Changing a nanobody against a SnoaL-like protein

The binder covers a mixed surface on its target, a bacterial SnoaL-like domain-containing protein. Helices supply Met23, Glu66, Tyr67, Phe70, Leu71 and Trp74, and a loop carries Cys57 and Phe58. Strands add nonpolar residues such as Met62, Phe80 and Leu132, alongside polar Arg54, Glu100, His102 and Arg104.

Target sequence: MARATAENNGPLSRIVVRYADMMERLVAKAKENGFTAADWEPLAELVAVDEFKRVGCFREVMSWSEYTAFLTGWACSTAFASTLRRITEVPGLVYYEIEERHTREGQLTVVDTLSVFEFNKAGKLCKLNVYLQREL

Starting nanobody: EVQLVESGGGLVQPGGSLRLSCTTSTSLSRIYSIGWYRQAPGKQRELVASIRYDDRTNYADSMKGRFTISRDNARNTVFLEMNNLTTEDTAVYYCNAKMAPHSAVLTDYWGQGTQVTVSS

Predicted complex (target, then binder):
């Protein structure tokens, strides 16, 4: 399913689709000289930056500022694309299931993830939990 | 970007001991696994030991019992205690960290390496 054609979208799902599309565009732009943590500001407009927490696949916790600092280095060295498998919205939450394709130093890695986007009462992203589907 | 700084290498006599340190520019809680690889002249880089965020360790079979990996989260430092060294342990030792900066895909980061030389 293409993100732009996810037909069963609620309002929070549309925010998640905008976030994901913008992420991929900014990652592509990161190959240009002068890309810095400040270039993530268009994403920050969707985020409650002062209360934001991201919990990654091994329970590592980052604030927005910590997350964008790590994103900068990763985006400069990685080509990233994804395919939407399913998006599910309930009050205050979006479950976003994708296939991720990462290319770094000529090596392609493909994984499936579930991202749970949580929104505050103002409709801003305040928590992002990432779960990995992987072999044991 | 994560920076990894190794120290503790040097010259040691056979049967001796060394302690290698790797200090990171970020909290160890943000690193999936961190550890040591080594490369002798003319050989491929090989795992020595690694430690995961949950304290699970992994040792190459030939290092088990002689080498011990540990970490100090407060100092952002991982240690390799190397005992009963032989000339076959002579190599450049590299710190390696695996992280998932955006998604669940692990990305490798490497230090500059530190030389360990075991000779009489």
């Amino acid at each position: 399913m293409a993100r732009a054609t996810a037909e069963n979208n609620g309002p929070l799902s549309r925010i998640v689709v905008r976030y994901a599309d913008m992420m991929e565009r900014l990652v592509a732009k990161a190959k240009e000289n002068g890309f810095t943590a400040a270039d993530w500001e268009p994403l920050a407009e969707l985020v409650a930056v002062d209360e934001f927490k991201r919990v990654g696949c091994f329970r590592e916790v980052m604030s927005w500022s910590e997350y964008t600092a790590f994103l900068t280095g990763w985006a400069c060295s990685t080509a990233f694309a994804s395919t939407l498998r399913r998006i599910t919205e309930v009050p205050g939450l979006v479950y976003y299931e994708i296939e991720e394709r990462h290319t770094r130093e000529g090596q392609l890695t493909v994984v499936d993830t579930l991202s749970v986007f949580e929104f505050n009462k103002a409709g801003k992203l305040c928590k992002l939990n990432v779960y990995l589907q992987r072999e044991l | 970007e994560v920076q990894l700084v190794e120290s503790g290498g040097g010259l040691v006599q056979p049967g001796g001991s060394l302690r290698l340190s790797c200090t990171t520019s970020t909290s160890l809680s943000r690193i999936y696994s961190i550890g040591w690889y080594r490369q002798a002249p003319g050989k491929q880089r090989e795992l020595v030991a690694s430690i995961r965020y949950d304290d699970r360790t992994n040792y190459a079979d030939s290092m088990k019992g002689r080498f011990t990996i540990s970490r100090d989260n407060a100092r952002n430092t991982v240690f390799l205690e190397m005992n009963n060294l032989t000339t076959e342990d002579t190599a450049v030792y590299y710190c390696n960290a695996k992280m998932a900066p955006h998604s669940a895909v692990l990305t490798d980061y490497w230090g500059q390496g530190t030389q360990v030389t075991v000779s009489s």

Numbering is sequential along each chain, with no antibody scheme. All structures and binding outcomes here are predictions, with no measurements behind them. Each mutant is built on, and compared with, the best design so far.

1. Mutant Y53L/H102T is predicted to bind far more loosely than the starting design, which stays. Binder Tyr53, in CDR2, originally rests on target Phe58. Binder His102, in CDR3, sits among target Met23, Leu71, Trp74 and Phe80 and hydrogen-bonds to Arg54 and Tyr67. Threonine may be too short for this pocket, but the mutant has no reliable pose and the two changes cannot be separated.

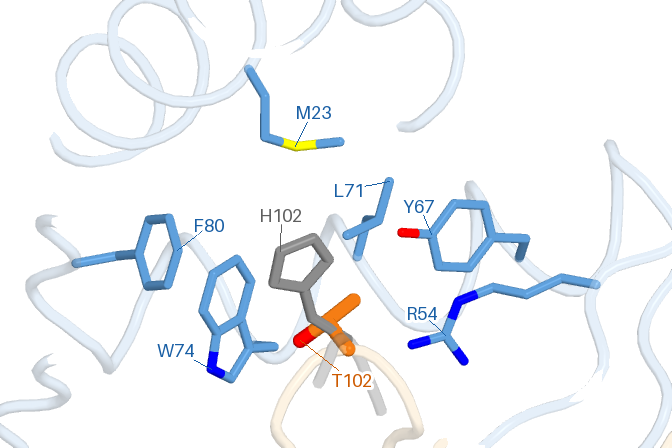
H102T beside target Met23, Tyr67, Trp74 and Phe80, with the old side chain gray, the new one orange and target residues blue. In every panel, a dashed line is a polar contact in that particular model; only those that persist from model to model count as bonds in the text.

2. If the binder is changed by A104P/Y109F, it is expected to bind less strongly, so neither change is kept. In CDR3, Ala104 lies against target Cys57 and Leu132, while Tyr109 makes no lasting contact. The mutant cannot be placed with confidence. Proline restricts the backbone and might distort the loop, though Y109F could also contribute.

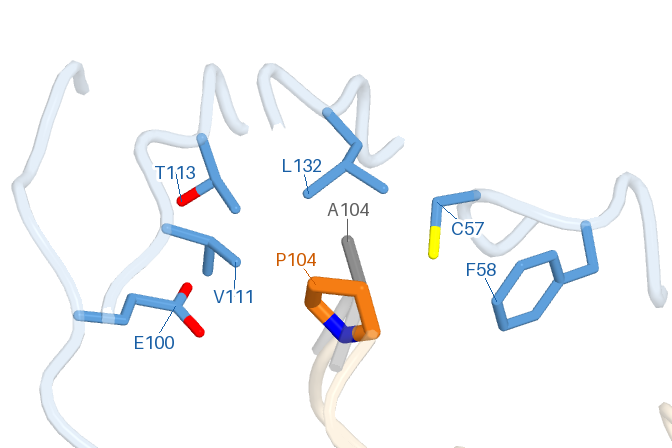
A104P near target Cys57, Phe58 and Leu132.

3. Mutant A104G is predicted to enhance affinity and becomes the best design so far. Without the methyl group, the binder only grazes target Cys57 and Leu132. Less packing does not itself explain a gain; perhaps glycine relieves crowding or lets the loop bend more comfortably.

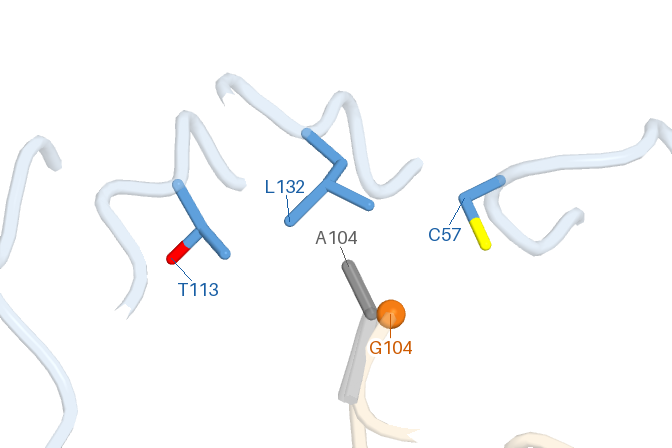
A104G with target Cys57, Thr113 and Leu132.

4. With R30M/Y53F, the modelled binder may well bind much as before, and the pair is set aside. In CDR1, Arg30 forms a salt bridge with target Glu66, hydrogen-bonds to the Val61 backbone and touches Met62. Methionine instead lies against Met62, Glu66 and Phe70, so packing may compensate for the lost polar bonds. Binder Phe53 still meets target Phe58, a contact that needs no hydroxyl.

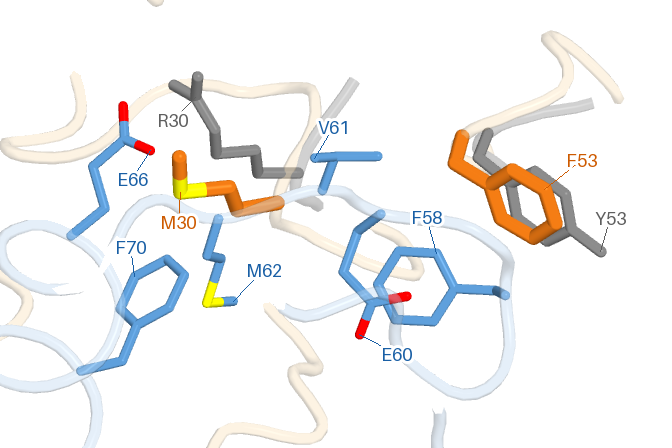
R30M/Y53F with target Phe58, Met62, Glu66 and Phe70.

5. Mutant I31L/S103G is predicted to bind more tightly, and both changes join A104G. In CDR1, Ile31 brushes target Phe58, whereas leucine has no steady contact. In CDR3, Ser103 gives up hydrogen bonds to target Glu100 and His102, leaving a glycine that makes only light contact. The binder's Gly104 backbone now bonds to Glu100, while its Arg30 leaves target Met62. Adjacent glycines may let the loop settle better, but neither change is tested alone.

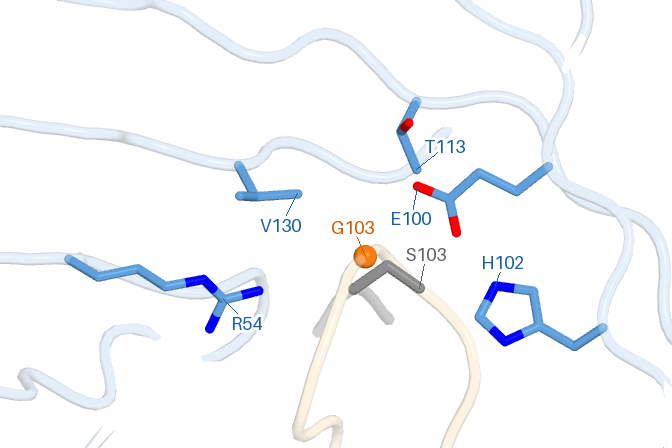
S103G with target Arg54, Glu100 and His102.

6. Given R30H/G104L, the binder is expected to bind far less strongly, and the mutant is dropped. Binder Arg30 previously pairs with target Glu66 and leans on Phe70, and Gly104 bonds to Glu100. No trustworthy pose remains. Crowding by leucine would fit the preference for glycine over alanine at 104, although the shorter, mostly uncharged histidine at 30 may also matter.

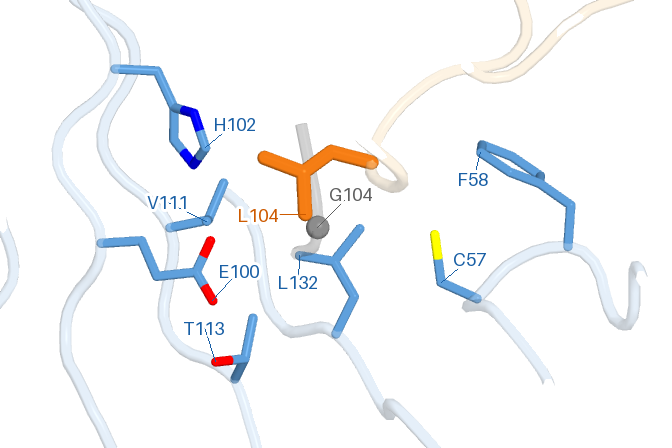
G104L among target Cys57, Glu100, Val111 and Leu132.

7. Mutant Y53L is predicted to be roughly affinity-neutral and is not carried forward. Leucine only skims target Phe58, Arg59 and Glu60, while binder Ala100 picks up packing on Phe58. A ring at 53 thus seems dispensable. This points toward H102T as the trouble in mutant 1, though the background has since changed.

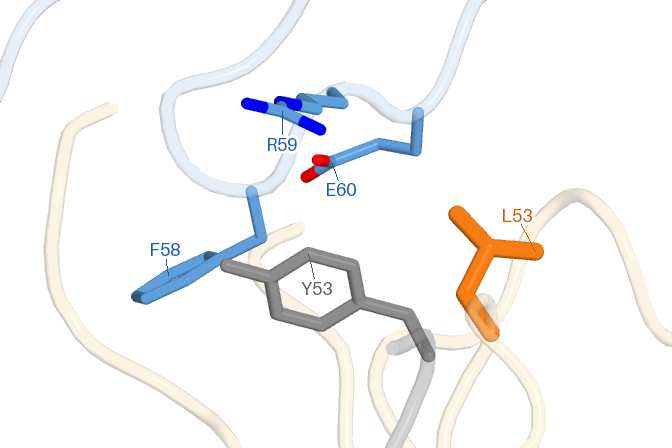
Y53L near target Phe58, Arg59 and Glu60.

8. With S29Y/L106A, the computed binder holds the target far less avidly, so the pair is discarded. Ser29 in CDR1 scarcely reaches target Glu60, while Leu106 in CDR3 packs against Phe58. The mutant's placement is uncertain. Alanine could strip away useful nonpolar contact, or the bulky tyrosine could fit poorly.

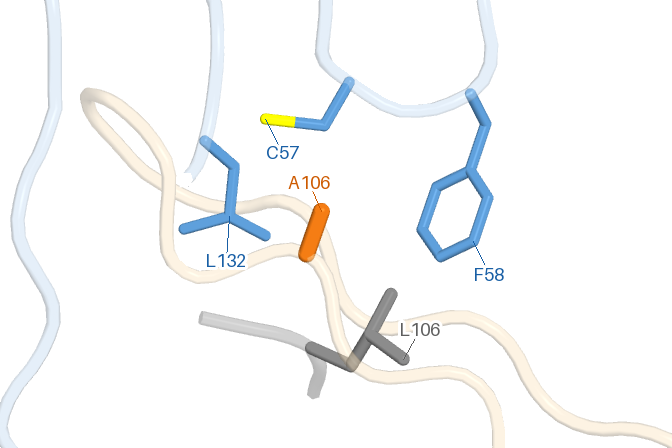
L106A with target Cys57, Phe58 and Leu132.

9. Mutant S29N is predicted to be on par with the best design so far, which stays. Like serine, asparagine only grazes target Glu60, and binder Arg30 regains contact with Met62. This peripheral position appears to accept a modest polar swap, which leaves its tolerance for tyrosine unsettled.

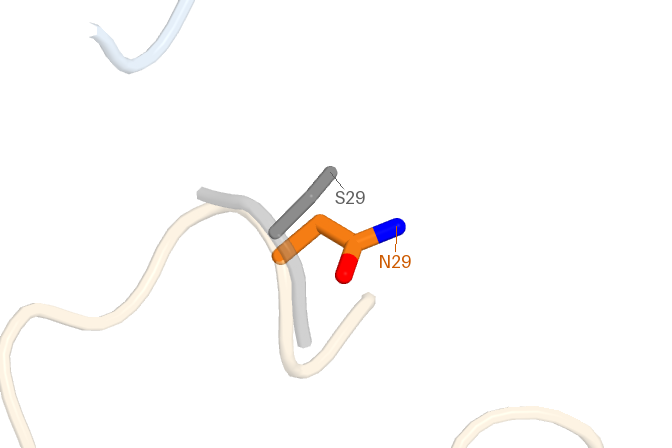
S29N, with no target residue close enough to be drawn.

10. If the binder carries H102I/T107L, it is expected to bind far less strongly, and both changes are dropped. They replace the histidine in the target's Trp74 pocket, with its bond to Tyr67, and the CDR3 threonine resting on target Arg104. No dependable pose emerges. Isoleucine is nonpolar like the pocket lining, but its branch near the backbone may fit badly; leucine at 107 could equally be responsible.

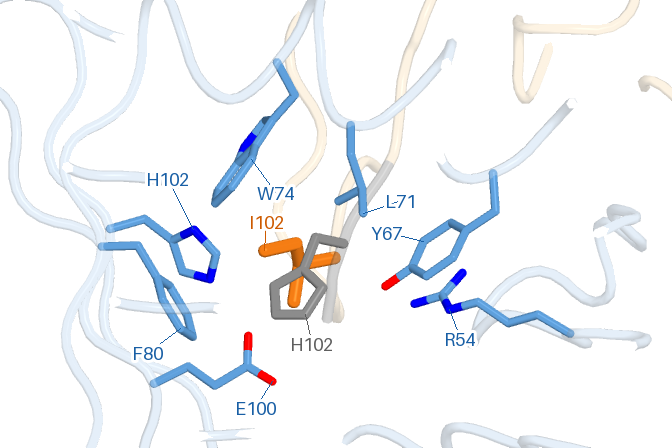
H102I with target Tyr67, Leu71, Trp74 and Phe80.

11. Mutant Y32H/T107R is predicted to reduce affinity sharply and is not kept. Beforehand, Tyr32 in CDR1 packs on target Phe58 and Thr107 on target Arg104; afterward the pose is unresolved. Placing one arginine beside another could cause repulsion, and histidine offers Phe58 a smaller, more polar ring.

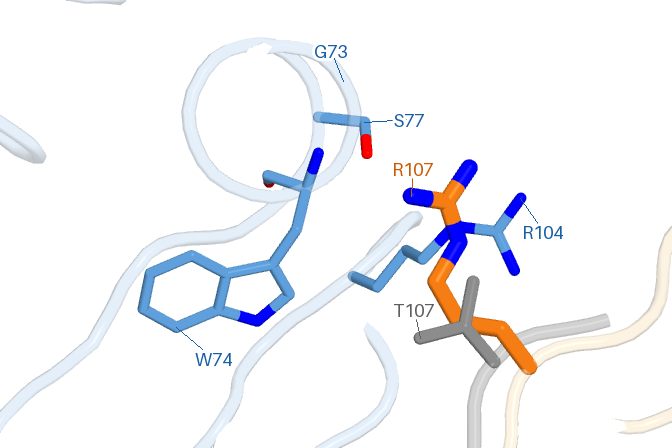
T107R near target Trp74 and Arg104.

12. With T107D, the binder is expected to bind far less avidly, so threonine stays. Aspartate might seem a natural partner for target Arg104, yet the mutant has no convincing pose. This single change suggests that threonine's compact, neutral shape matters more here than charge pairing.

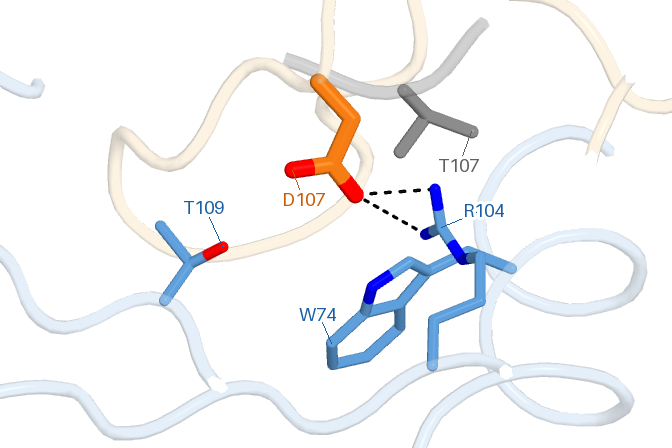
T107D with target Trp74, Arg104 and Thr109.

13. Mutant H102L/G104A is predicted to bind far more loosely and is discarded. With no reliable pose, the fate of the binder's pocket contacts and its backbone bond to target Glu100 is unclear. Restoring alanine undoes an earlier gain, and leucine may suit the pocket poorly, but their shares are unknown.

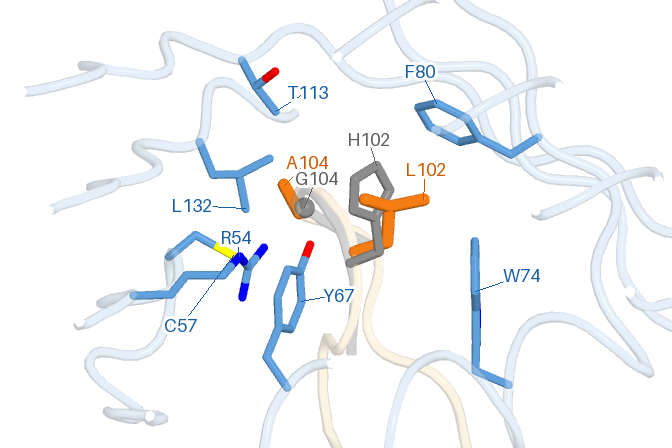
H102L/G104A with target Cys57, Tyr67, Trp74 and Leu132.

14. If the binder is changed by R30F/H102F, it is predicted to bind far more strongly, making this the best design so far. Phe30 trades the salt bridge for packing against target Met62, Glu66 and Phe70. Phe102 loses the bond to target Tyr67 but keeps Met23, Leu71, Trp74 and Phe80, and the binder's Gly103 backbone gains a bond to target Arg54. Both rings plausibly suit their largely nonpolar surroundings, though the gain belongs to the pair.

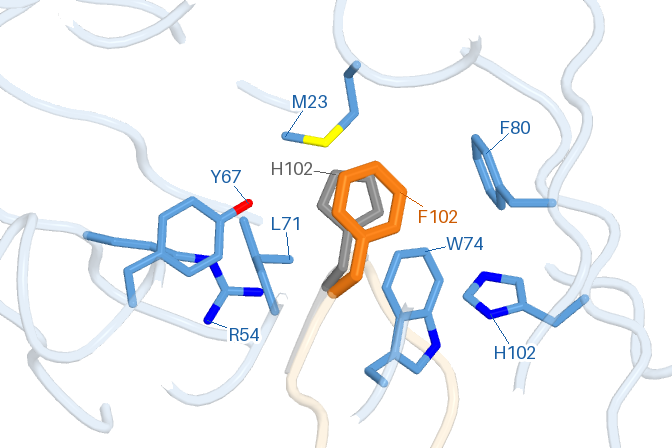
H102F among target Met23, Leu71, Trp74 and Phe80.

15. Mutant F102Y is predicted to leave affinity about the same, so phenylalanine stays. Tyrosine touches the same target residues, Met23, Leu71, Trp74 and Phe80. The pocket seems to accommodate the hydroxyl without rewarding it.

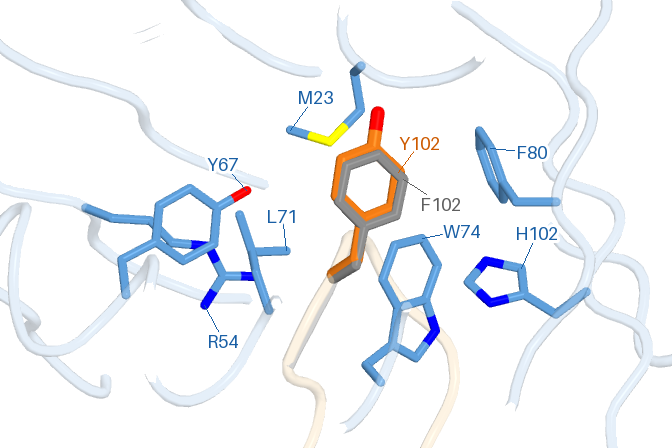
F102Y with target Met23, Tyr67, Trp74 and Phe80.

16. With T26V/F102M, the modelled binder may well bind as before, and the pair is not adopted. In CDR1, valine lies on target Phe70 just as the similarly shaped threonine does. Methionine keeps the pocket contacts and also reaches target His102. Binder Thr107 gains contact with target Trp74, while Gly103 loses its bond to Arg54. A long, flexible side chain can apparently stand in for the ring.

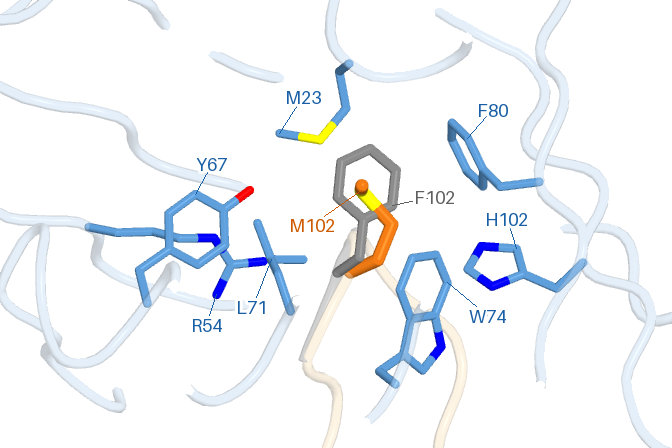
F102M among target Met23, Leu71, Trp74 and His102.

The best design overall is mutant 14, carrying R30F/I31L/H102F/S103G/A104G. It has a confidently modelled interface and is predicted to bind far better than the start.

Final nanobody: EVQLVESGGGLVQPGGSLRLSCTTSTSLSFLYSIGWYRQAPGKQRELVASIRYDDRTNYADSMKGRFTISRDNARNTVFLEMNNLTTEDTAVYYCNAKMAPFGGVLTDYWGQGTQVTVSS

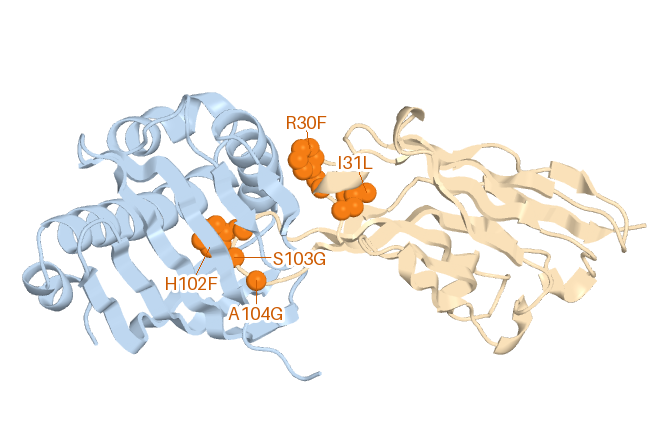
The final complex, with the target pale blue, the binder pale orange and side chains that differ from the start as orange spheres.

The predictions favor a binder that fills the target's Met23, Leu71, Trp74 and Phe80 pocket with phenylalanine, tyrosine or methionine at position 102. They favor glycine at 104 and, in the combination tested, at 103, with the backbone bonding to target Glu100 and Arg54. Binder Phe30 joins Val2, Thr26, Met99 and Pro101 around target Phe70, and the salt bridge to Glu66 appears unnecessary. Binder Tyr32 and Tyr53 cover target Phe58, while Val105 and Thr107 rest on the strands. Positions 26, 29 and 53 tolerate the modest swaps tried.

The clearest thing the predictions disfavor is aspartate in place of Thr107. Threonine, isoleucine or leucine at 102, proline or leucine at 104, leucine or arginine at 107, and R30H, Y32H, S29Y and L106A also warrant caution, though each fares poorly only alongside a second change.